Reshaping an antibody interface on a DUF2442 domain

A phenylalanine on a β-strand sits at the heart of this site, followed in the chain by an aspartate-rich stretch and bordered by several lysines. It belongs to the target, a DUF2442 domain-containing protein from Chitinophagaceae, and the binder was an antibody Fv. All structures and binding outcomes described here were computer predictions, with none measured in the laboratory.

Target sequence: MNSVKEIKNKNQAINWVKDLSFNQLPKIENVAFIKDEIAFILNDGRVIYIPISWSKKLLKATISQRQNFKNNGIHVFWDDIDEIIGVKNILFGKELFL

Starting Fv: VH: EVQLQQSGPELVKPGASVKVSCKASGYTFTSGKVYWVKQNHGESLEWIAYIDLSDDEVFYNQKFQGKATVTLDKSSSTAFMHLNSLTSEDSAVYYCARITYSDSFWGQGTLVTVSA VL: QAVVTQESALTTSPGETVTLTCRSSTGAITEEHLVNWVQEKPDHLFSGLIGVPNYREPGVPARFSGSLTGDKAVLTITGAQTEDEAIYFCALQYENSMVFGGGTKLTVL

Folding the sequences together gives this model.
């Protein structure tokens, strides 16, 4: 049985996402830059693409800077350009970017 | 090797001003944040401000608005913190730090003593 | 403004596992707070330990680990050593600000 809480408006959905335990979410296995997008490979078998333009810092970055990231399964972060993208951002959209 | 070198200790009178410098080496001084931190005699830490190197924007702890002014000289890779109207409560060790998501680098600290 | 609370002091022995905690007055600490841990040794020597709640900084011994447990951030030292005697601070980010915990003085006897 699929148990998904009913979400009635945008503010309620944002609060619900903030309350999710990261244990309930898939982990980020890998990241690739493909054309104008970032591909996030998740451990549940999905690949999620987001536009690079969602991050001004990644958009301005060189190819070398974009490739210089670390991944702890919950966040992908670029120390050299001061950017971080979390699994909640990937799954639930731009409005949840830090 | 990333290093943050701060200016030497300051002994000043009440009402005076001091300017603490923080010179960076070993990394590109074009992005990231440089934090300023006060360590009180009781060993507690207070965040004063940070400057975002990508756009030079400074964010202040409200407690230090009007007390501290942070500036940047990219040509010398140096951040500065100016403290004005000093009182004995401003006597502390002041640090600059570059705190990233996976690395952090702290300056050696600058002792500021305000004494009559 | 948030208040971040840590144990003021803890005592442990060499070889023991010790757990230091960090709590926020605003509620549960999550991955969005970008918790990091800093060690202060004598003569104001600050060294980063843990970033982005569980990333061990380069050169930090494997006995140090960070986690989020329940509503709090936790620093665990598995098999404490005498050189681990220090003051430990957590730091949390809140949008455009940073808040330090009060620090935990760890004594290793």
């Amino acid at each position: 049985m699929n148990s998904v809480k009913e979400i009635k408006n945008k503010n309620q959905a944002i609060n619900w996402v903030k309350d999710l335990s990261f244990n309930q979410l898939p982990k980020i296995e890998n990241v690739a830059f493909i054309k104008d997008e970032i591909a996030f490979i998740l451990n549940d078998g999905r690949v999620i693409y987001i536009p690079i333009s969602w991050s001004k810092k990644l958009l301005k970055a060189t190819i070398s800077q974009r490739q210089n990231f670390k991944n702890n399964g919950i966040h992908v972060f670029w120390d050299d350009i001061d950017e971080i993208i979390g699994v909640k951002n990937i799954l639930f959209g731009k409005e949840l970017f830090l | 090797e990333v290093q943050l070198q701060q200016s030497g200790p300051e002994l000043v009178k009440p009402g005076a001003s001091v300017k603490v410098s923080c010179k960076a080496s070993g990394y590109t001084f074009t992005s990231g944040k440089v934090y300023w931190v006060k360590q009180n005699h009781g060993e507690s830490l207070e965040w004063i401000a940070y400057i975002d190197l990508s756009d030079d924007e400074v964010f202040y702890n409200q407690k230090f608005q009007g007390k501290a002014t942070v500036t940047l000289d990219k040509s010398s890779s140096t951040a500065f913190m100016h403290l004005n109207s000093l009182t004995s409560e401003d006597s502390a060790v002041y640090y600059c730090a570059r705190i990233t998501y996976s690395d952090s680098f702290w300056g050696q600290g600058t002792l500021v003593t305000v004494s009559a | 403004q948030a208040v971040v609370t840590q144990e003021s002091a803890l005592t442990t022995s060499p070889g023991e596992t010790v757990t230091l905690t960090c709590r926020s007055s605003t509620g549960a600490i999550t991955e969005e707070h970008l918790v990091n841990w800093v060690q202060e040794k004598p003569d104001h020597l600050f060294s980063g330990l843990i970033g982005v709640p569980n990333y061990r900084e380069p050169g930090v011994p494997a006995r140090f680990s960070g986690s989020l447990t329940g509503d709090k951030a936790v620093l665990t030292i598995t098999g404490a050593q005498t050189e681990d005697e220090a003051i430990y601070f957590c730091a949390l980010q809140y949008e455009n600000s940073m808040v330090f915990g009060g620090g935990t003085k760890l004594t290793v006897l």

Residues are numbered sequentially along each chain, without an antibody numbering scheme. Antibody residues are labelled heavy-chain or light-chain. At the start, the heavy chain faced the target's acidic stretch around D79 and D82, the light chain lay over target F22, N72, I74 and H75, and both chains met at target F77. Each design was made from the incumbent, the best design up to that point, and compared with it.

For heavy-chain R98K, the model expected binding to hold about level. This CDR-H3 arginine had only grazed target D79, and the lysine made no lasting contact. Elsewhere, heavy-chain Y101 gained a hydrogen bond to the backbone of target D82, while light-chain E31 lost its packing against target I74. Swapping one positive side chain for another at the margin apparently mattered little, and the incumbent stayed.

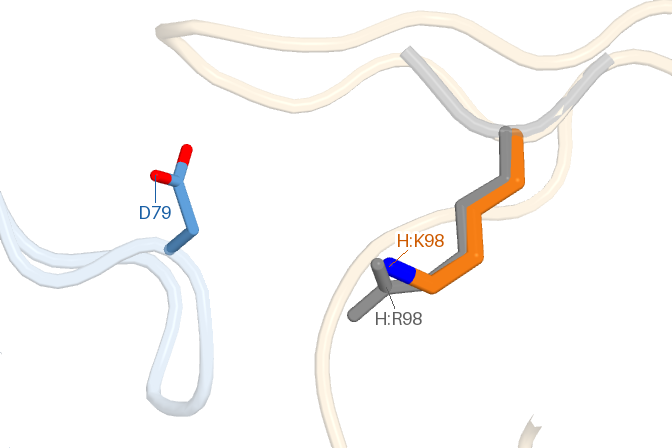
Heavy-chain R98K beside target D79, with the old side chain in gray, the new one in orange and the target in blue. In every panel, a dashed line is a polar contact in that particular model; the text goes by what most predictions agree on, which may be fewer bonds.

Once light-chain L34P was introduced, the predicted interaction weakened sharply. The CDR-L1 leucine had only brushed target I84, and with proline the model could no longer place the antibody reliably. So faint a contact hardly explained so large a loss. Proline restricts the backbone and lacks an amide hydrogen, so it may have disturbed the loop itself. The mutation was dropped.

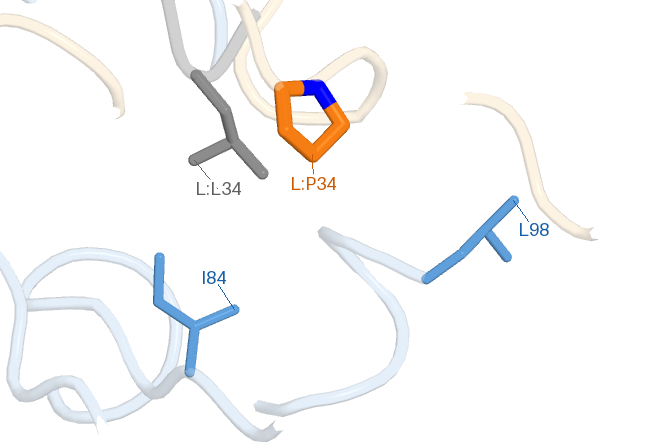
Light-chain L34P with target I84 and L98.

Compared with the incumbent, light-chain E32S was predicted to bind less well and was set aside. The CDR-L1 glutamate had been just within reach of target F22 and K88, whereas the serine design had no dependable bound structure. Serine is short and neutral, so the loss plausibly reflected a missing attraction to that lysine.

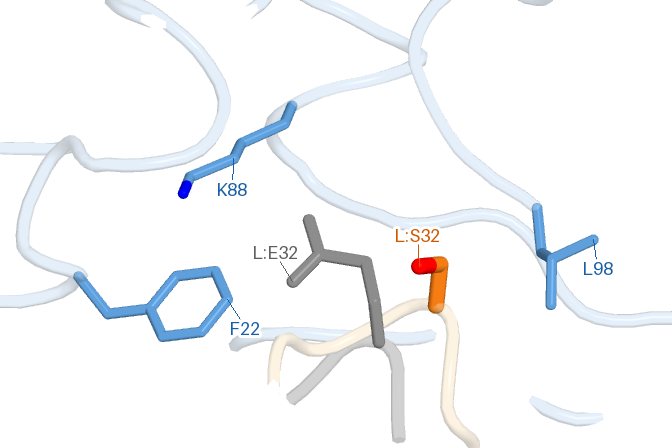
Light-chain E32S with target F22, K88 and L98.

The computed outcome of light-chain N54M was a loss of binding, and the asparagine was kept. In CDR-L2 it had formed a hydrogen bond with target N72; with methionine, the placement of the antibody became uncertain. Two amides can pair as donor and acceptor, and a largely nonpolar methionine was probably a poor substitute in that pairing.

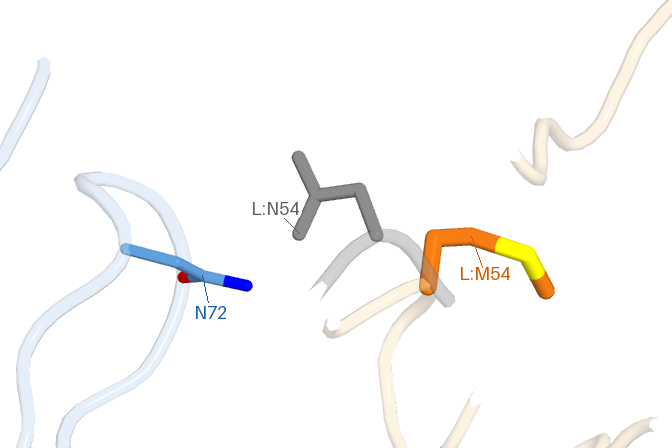
Light-chain N54M next to target N72.

For heavy-chain S102P, the model expected binding to fall steeply. This small CDR-H3 serine had hydrogen-bonded to target K70 and D79, packed against target F77, and also bonded to D79 through its own backbone. The proline design yielded no trustworthy complex and was discarded. Proline offers neither a hydroxyl nor a backbone NH, so it likely dismantled this polar network.

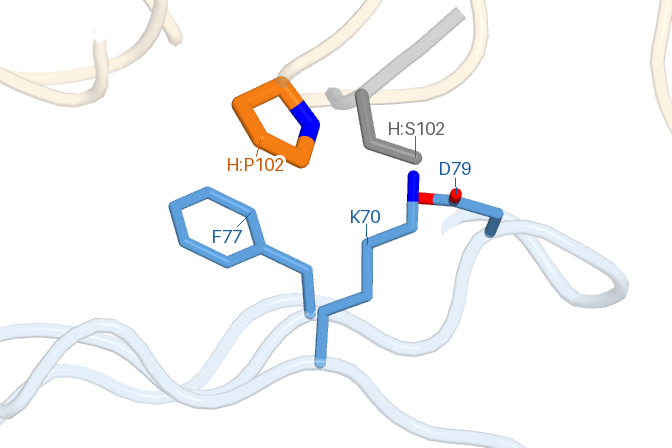
Heavy-chain S102P among target K70, F77 and D79.

With heavy-chain D52E/Y101R in place, the modelled interaction became much weaker, and the incumbent stood. Heavy-chain D52, in CDR-H2, had sat near the like charge of target D82. Heavy-chain Y101, in CDR-H3, had rested against target F77, D82, E83 and I84, with a hydrogen bond to D82 and a backbone hydrogen bond to target D79. The double mutant could not be positioned with confidence. Glutamate retained the negative charge and arginine removed the aromatic ring, but the blame could not be divided between them.

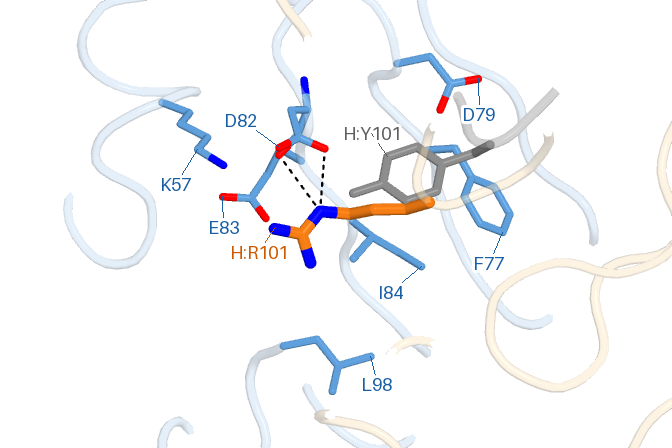
The Y101R mutation of heavy-chain D52E/Y101R, with target residues including F77, D79, D82, E83 and I84.

Light-chain E31R came out far below the incumbent in predicted binding and was rejected. The CDR-L1 glutamate had packed against target F22, I74 and H75 without forming a salt bridge, a reminder that charged side chains also have carbon atoms to pack with. Arginine left the binding mode unresolved. Its greater length and bulky, positive tip may have fitted this largely nonpolar patch badly.

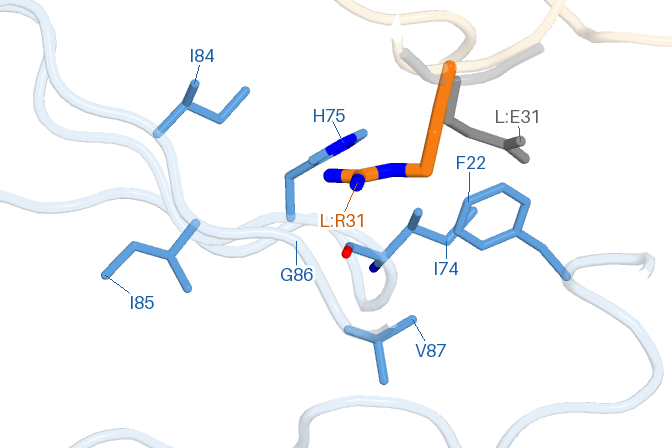
Light-chain E31R laid onto the earlier design's pose, with target residues including F22, I74 and H75.

Heavy-chain Y101K brought a loss in predicted engagement of the target, so the tyrosine remained. No reliable structure emerged for the lysine design. A positive charge might have seemed a natural partner for target D82 and E83, but lysine has no flat ring to lay against target F77 and I84. Tested alone, this mutation suggested that the tyrosine's packing and hydrogen bonding were worth more than a complementary charge.

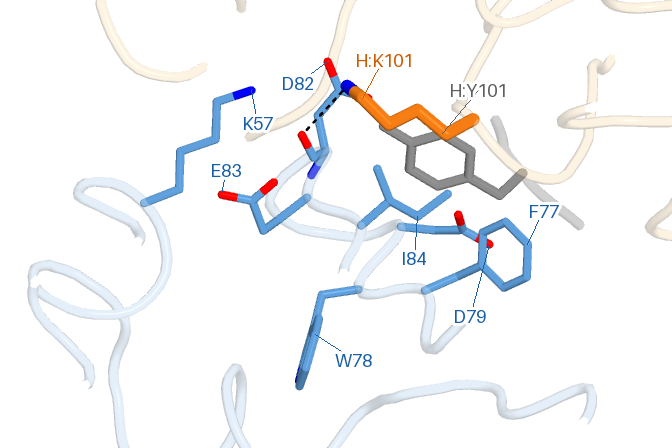
Heavy-chain Y101K with target residues including F77, D79, D82, E83 and I84.

For light-chain E31R/N54K, the model expected a large drop in binding, and neither mutation was kept. The pair replaced both the glutamate lying against target F22, I74 and H75 and the asparagine bonded to target N72, and no convincing complex formed. Because light-chain E31R alone had already been very damaging, this design revealed little about the lysine.

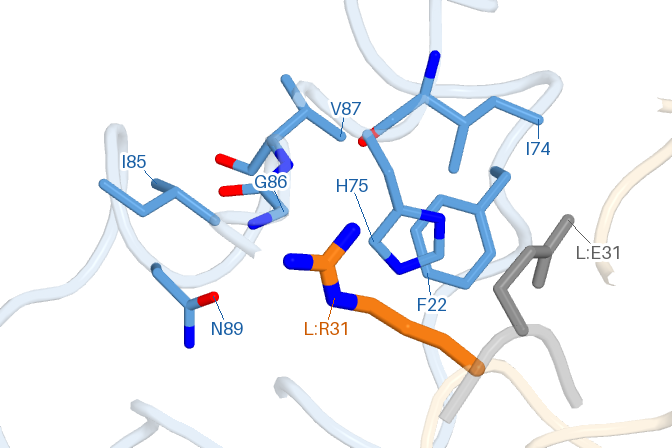
The E31R mutation of light-chain E31R/N54K laid onto the earlier design's pose, with target residues including F22, I74 and H75.

After light-chain E31I was introduced, the computed interaction weakened greatly, again leaving the incumbent in place. A hydrophobic residue might have been expected to suit target F22 and I74, yet the model found no settled way to seat this antibody. Isoleucine branches close to the backbone and has no polar tip. Together with the arginine result, this hinted that the position needed a particular reach and shape.

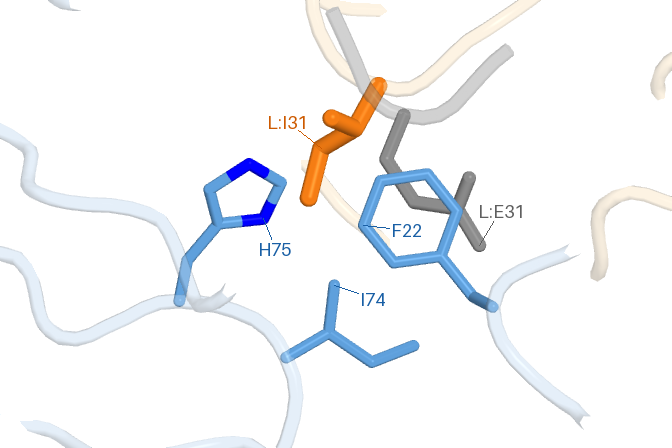
Light-chain E31I laid onto the earlier design's pose, near target F22, I74 and H75.

Against the incumbent, heavy-chain T100N was predicted to be roughly equivalent and was not adopted. The CDR-H3 threonine had both packed against target D79 and hydrogen-bonded to it. Asparagine kept only the packing, and heavy-chain D103 came near the like charge of D79. The threonine's hydrogen bond thus appeared dispensable, perhaps because heavy-chain Y101 and S102 still held the same aspartate.

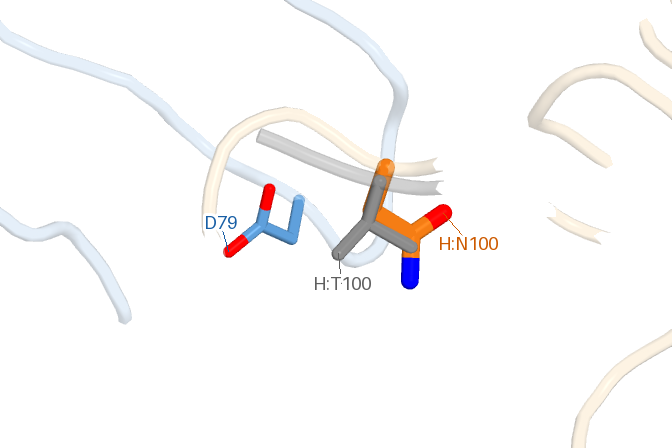
Heavy-chain T100N beside target D79.

The predicted outcome of light-chain Q93R was an improvement in binding, and this design became the incumbent. Neither the glutamine nor the arginine at this CDR-L3 position made steady contact with the target, so the contacts did not explain the gain. An indirect effect on neighbouring loops or on overall charge was possible, but remained conjecture.

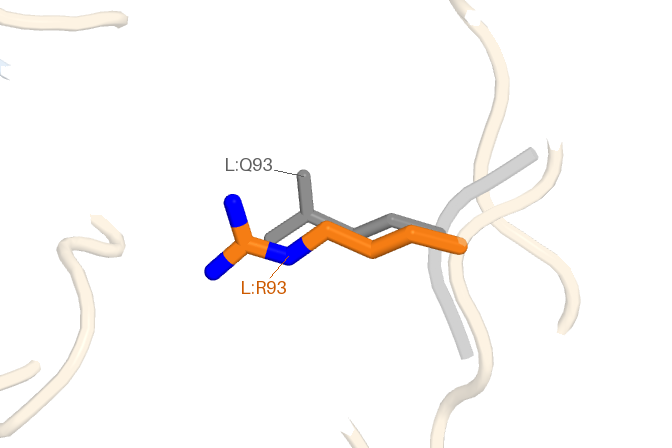
Light-chain Q93R, with no target residue close enough to be drawn.

For heavy-chain S31H/K33Q, the model expected binding to fall far below that of the new incumbent, and the pair was abandoned. In CDR-H1, the serine had hydrogen-bonded to the backbone of target D80 and packed against target I81. The lysine had packed against target D82 and formed a salt bridge with it, despite lying near target K57. The mutant's bound position was uncertain. Histidine may have crowded the serine's niche, and neutral glutamine could not form the salt bridge; either or both could have been responsible.

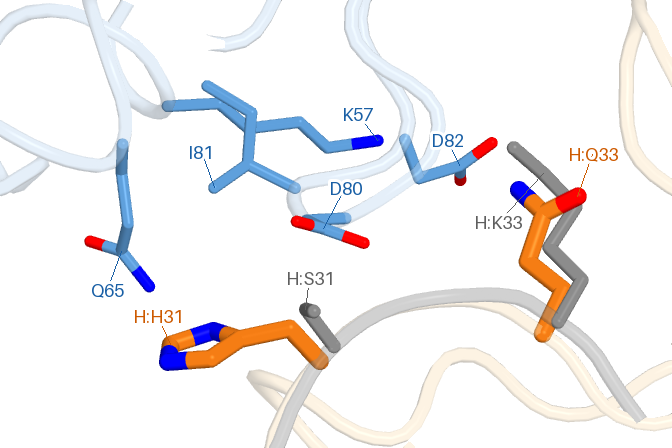
Heavy-chain S31H/K33Q laid onto the earlier design's pose, with target residues including K57, D80, I81 and D82.

Once heavy-chain S54D/light-chain E31Q was introduced, the predicted interaction strengthened, and both mutations were carried forward. The CDR-H2 serine had scarcely reached target K57, whereas the aspartate packed against it and formed a salt bridge, although it also approached the like charge of target D82. The light-chain glutamine kept the glutamate's packing against target F22 and I74, consistent with their nearly identical shapes. Heavy-chain Y101 also gained packing against target D79. The salt bridge was an appealing explanation, but neither mutation was tested alone, so the credit belonged to the pair.

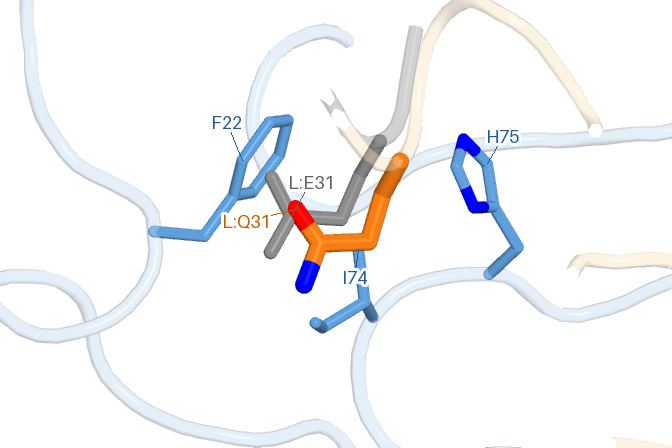
The light-chain E31Q mutation of heavy-chain S54D/light-chain E31Q, with target F22, I74 and H75.

Measured only by the model's prediction, light-chain P53S bound better than the incumbent and replaced it. The CDR-L2 proline had lightly touched target N72, and the serine had no persistent contact of its own. Next door, however, light-chain N54 regained the hydrogen bond to N72 seen in the starting design. Removing proline's constraint may have let the loop present that asparagine more favourably.

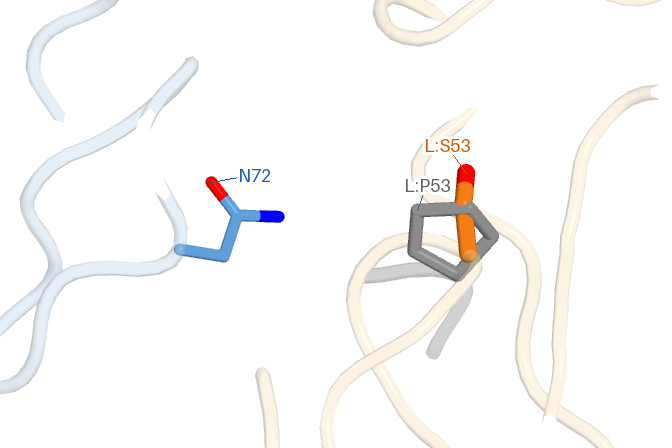
Light-chain P53S near target N72.

That design was the best overall, combining heavy-chain S54D with light-chain E31Q/P53S/Q93R. It was predicted to bind far better than the starting antibody, with a confidently modelled interface. In this complex, heavy-chain D54 formed salt bridges with target K57 and K60, light-chain E32 formed one with target K88, and light-chain L34 packed against target I84.

Final Fv: VH: EVQLQQSGPELVKPGASVKVSCKASGYTFTSGKVYWVKQNHGESLEWIAYIDLDDDEVFYNQKFQGKATVTLDKSSSTAFMHLNSLTSEDSAVYYCARITYSDSFWGQGTLVTVSA VL: QAVVTQESALTTSPGETVTLTCRSSTGAITQEHLVNWVQEKPDHLFSGLIGVSNYREPGVPARFSGSLTGDKAVLTITGAQTEDEAIYFCALRYENSMVFGGGTKLTVL

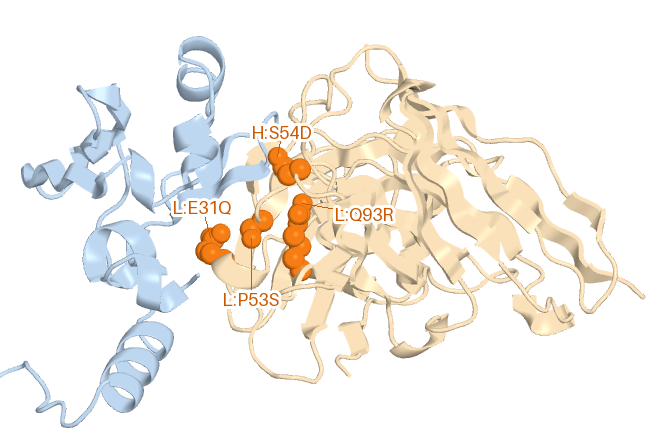
The whole final complex, with the target in pale blue, the antibody in pale orange and the side chains that differ from the start as orange spheres.

For this target, the predictions favoured a core built on CDR-H3: an aromatic heavy-chain Y101 across target F77 and D82 to I84, and a small, hydrogen-bonding heavy-chain S102 serving target K70 and D79. Light-chain V52 and Y55 also packed against F77, though they were never varied. Around that core, the preferred designs kept heavy-chain S31 and K33 facing target D80 to D82, and placed acidic side chains, heavy-chain D54 and light-chain E32, opposite the target's lysines. They carried glutamate or glutamine at light-chain position 31 against target F22 and I74, and asparagine at light-chain position 54 for target N72, helped by serine just before it. Light-chain R93 was favoured for reasons the contacts left open, while heavy-chain positions 98 and 100 tolerated conservative changes.

The predictions argued against proline at heavy-chain position 102 or light-chain position 34, a basic side chain in place of heavy-chain Y101, and arginine or isoleucine at light-chain position 31. They also disfavoured trimming light-chain E32 to serine, trading the amide of light-chain N54 for methionine, and replacing heavy-chain S31 and K33 together with histidine and glutamine.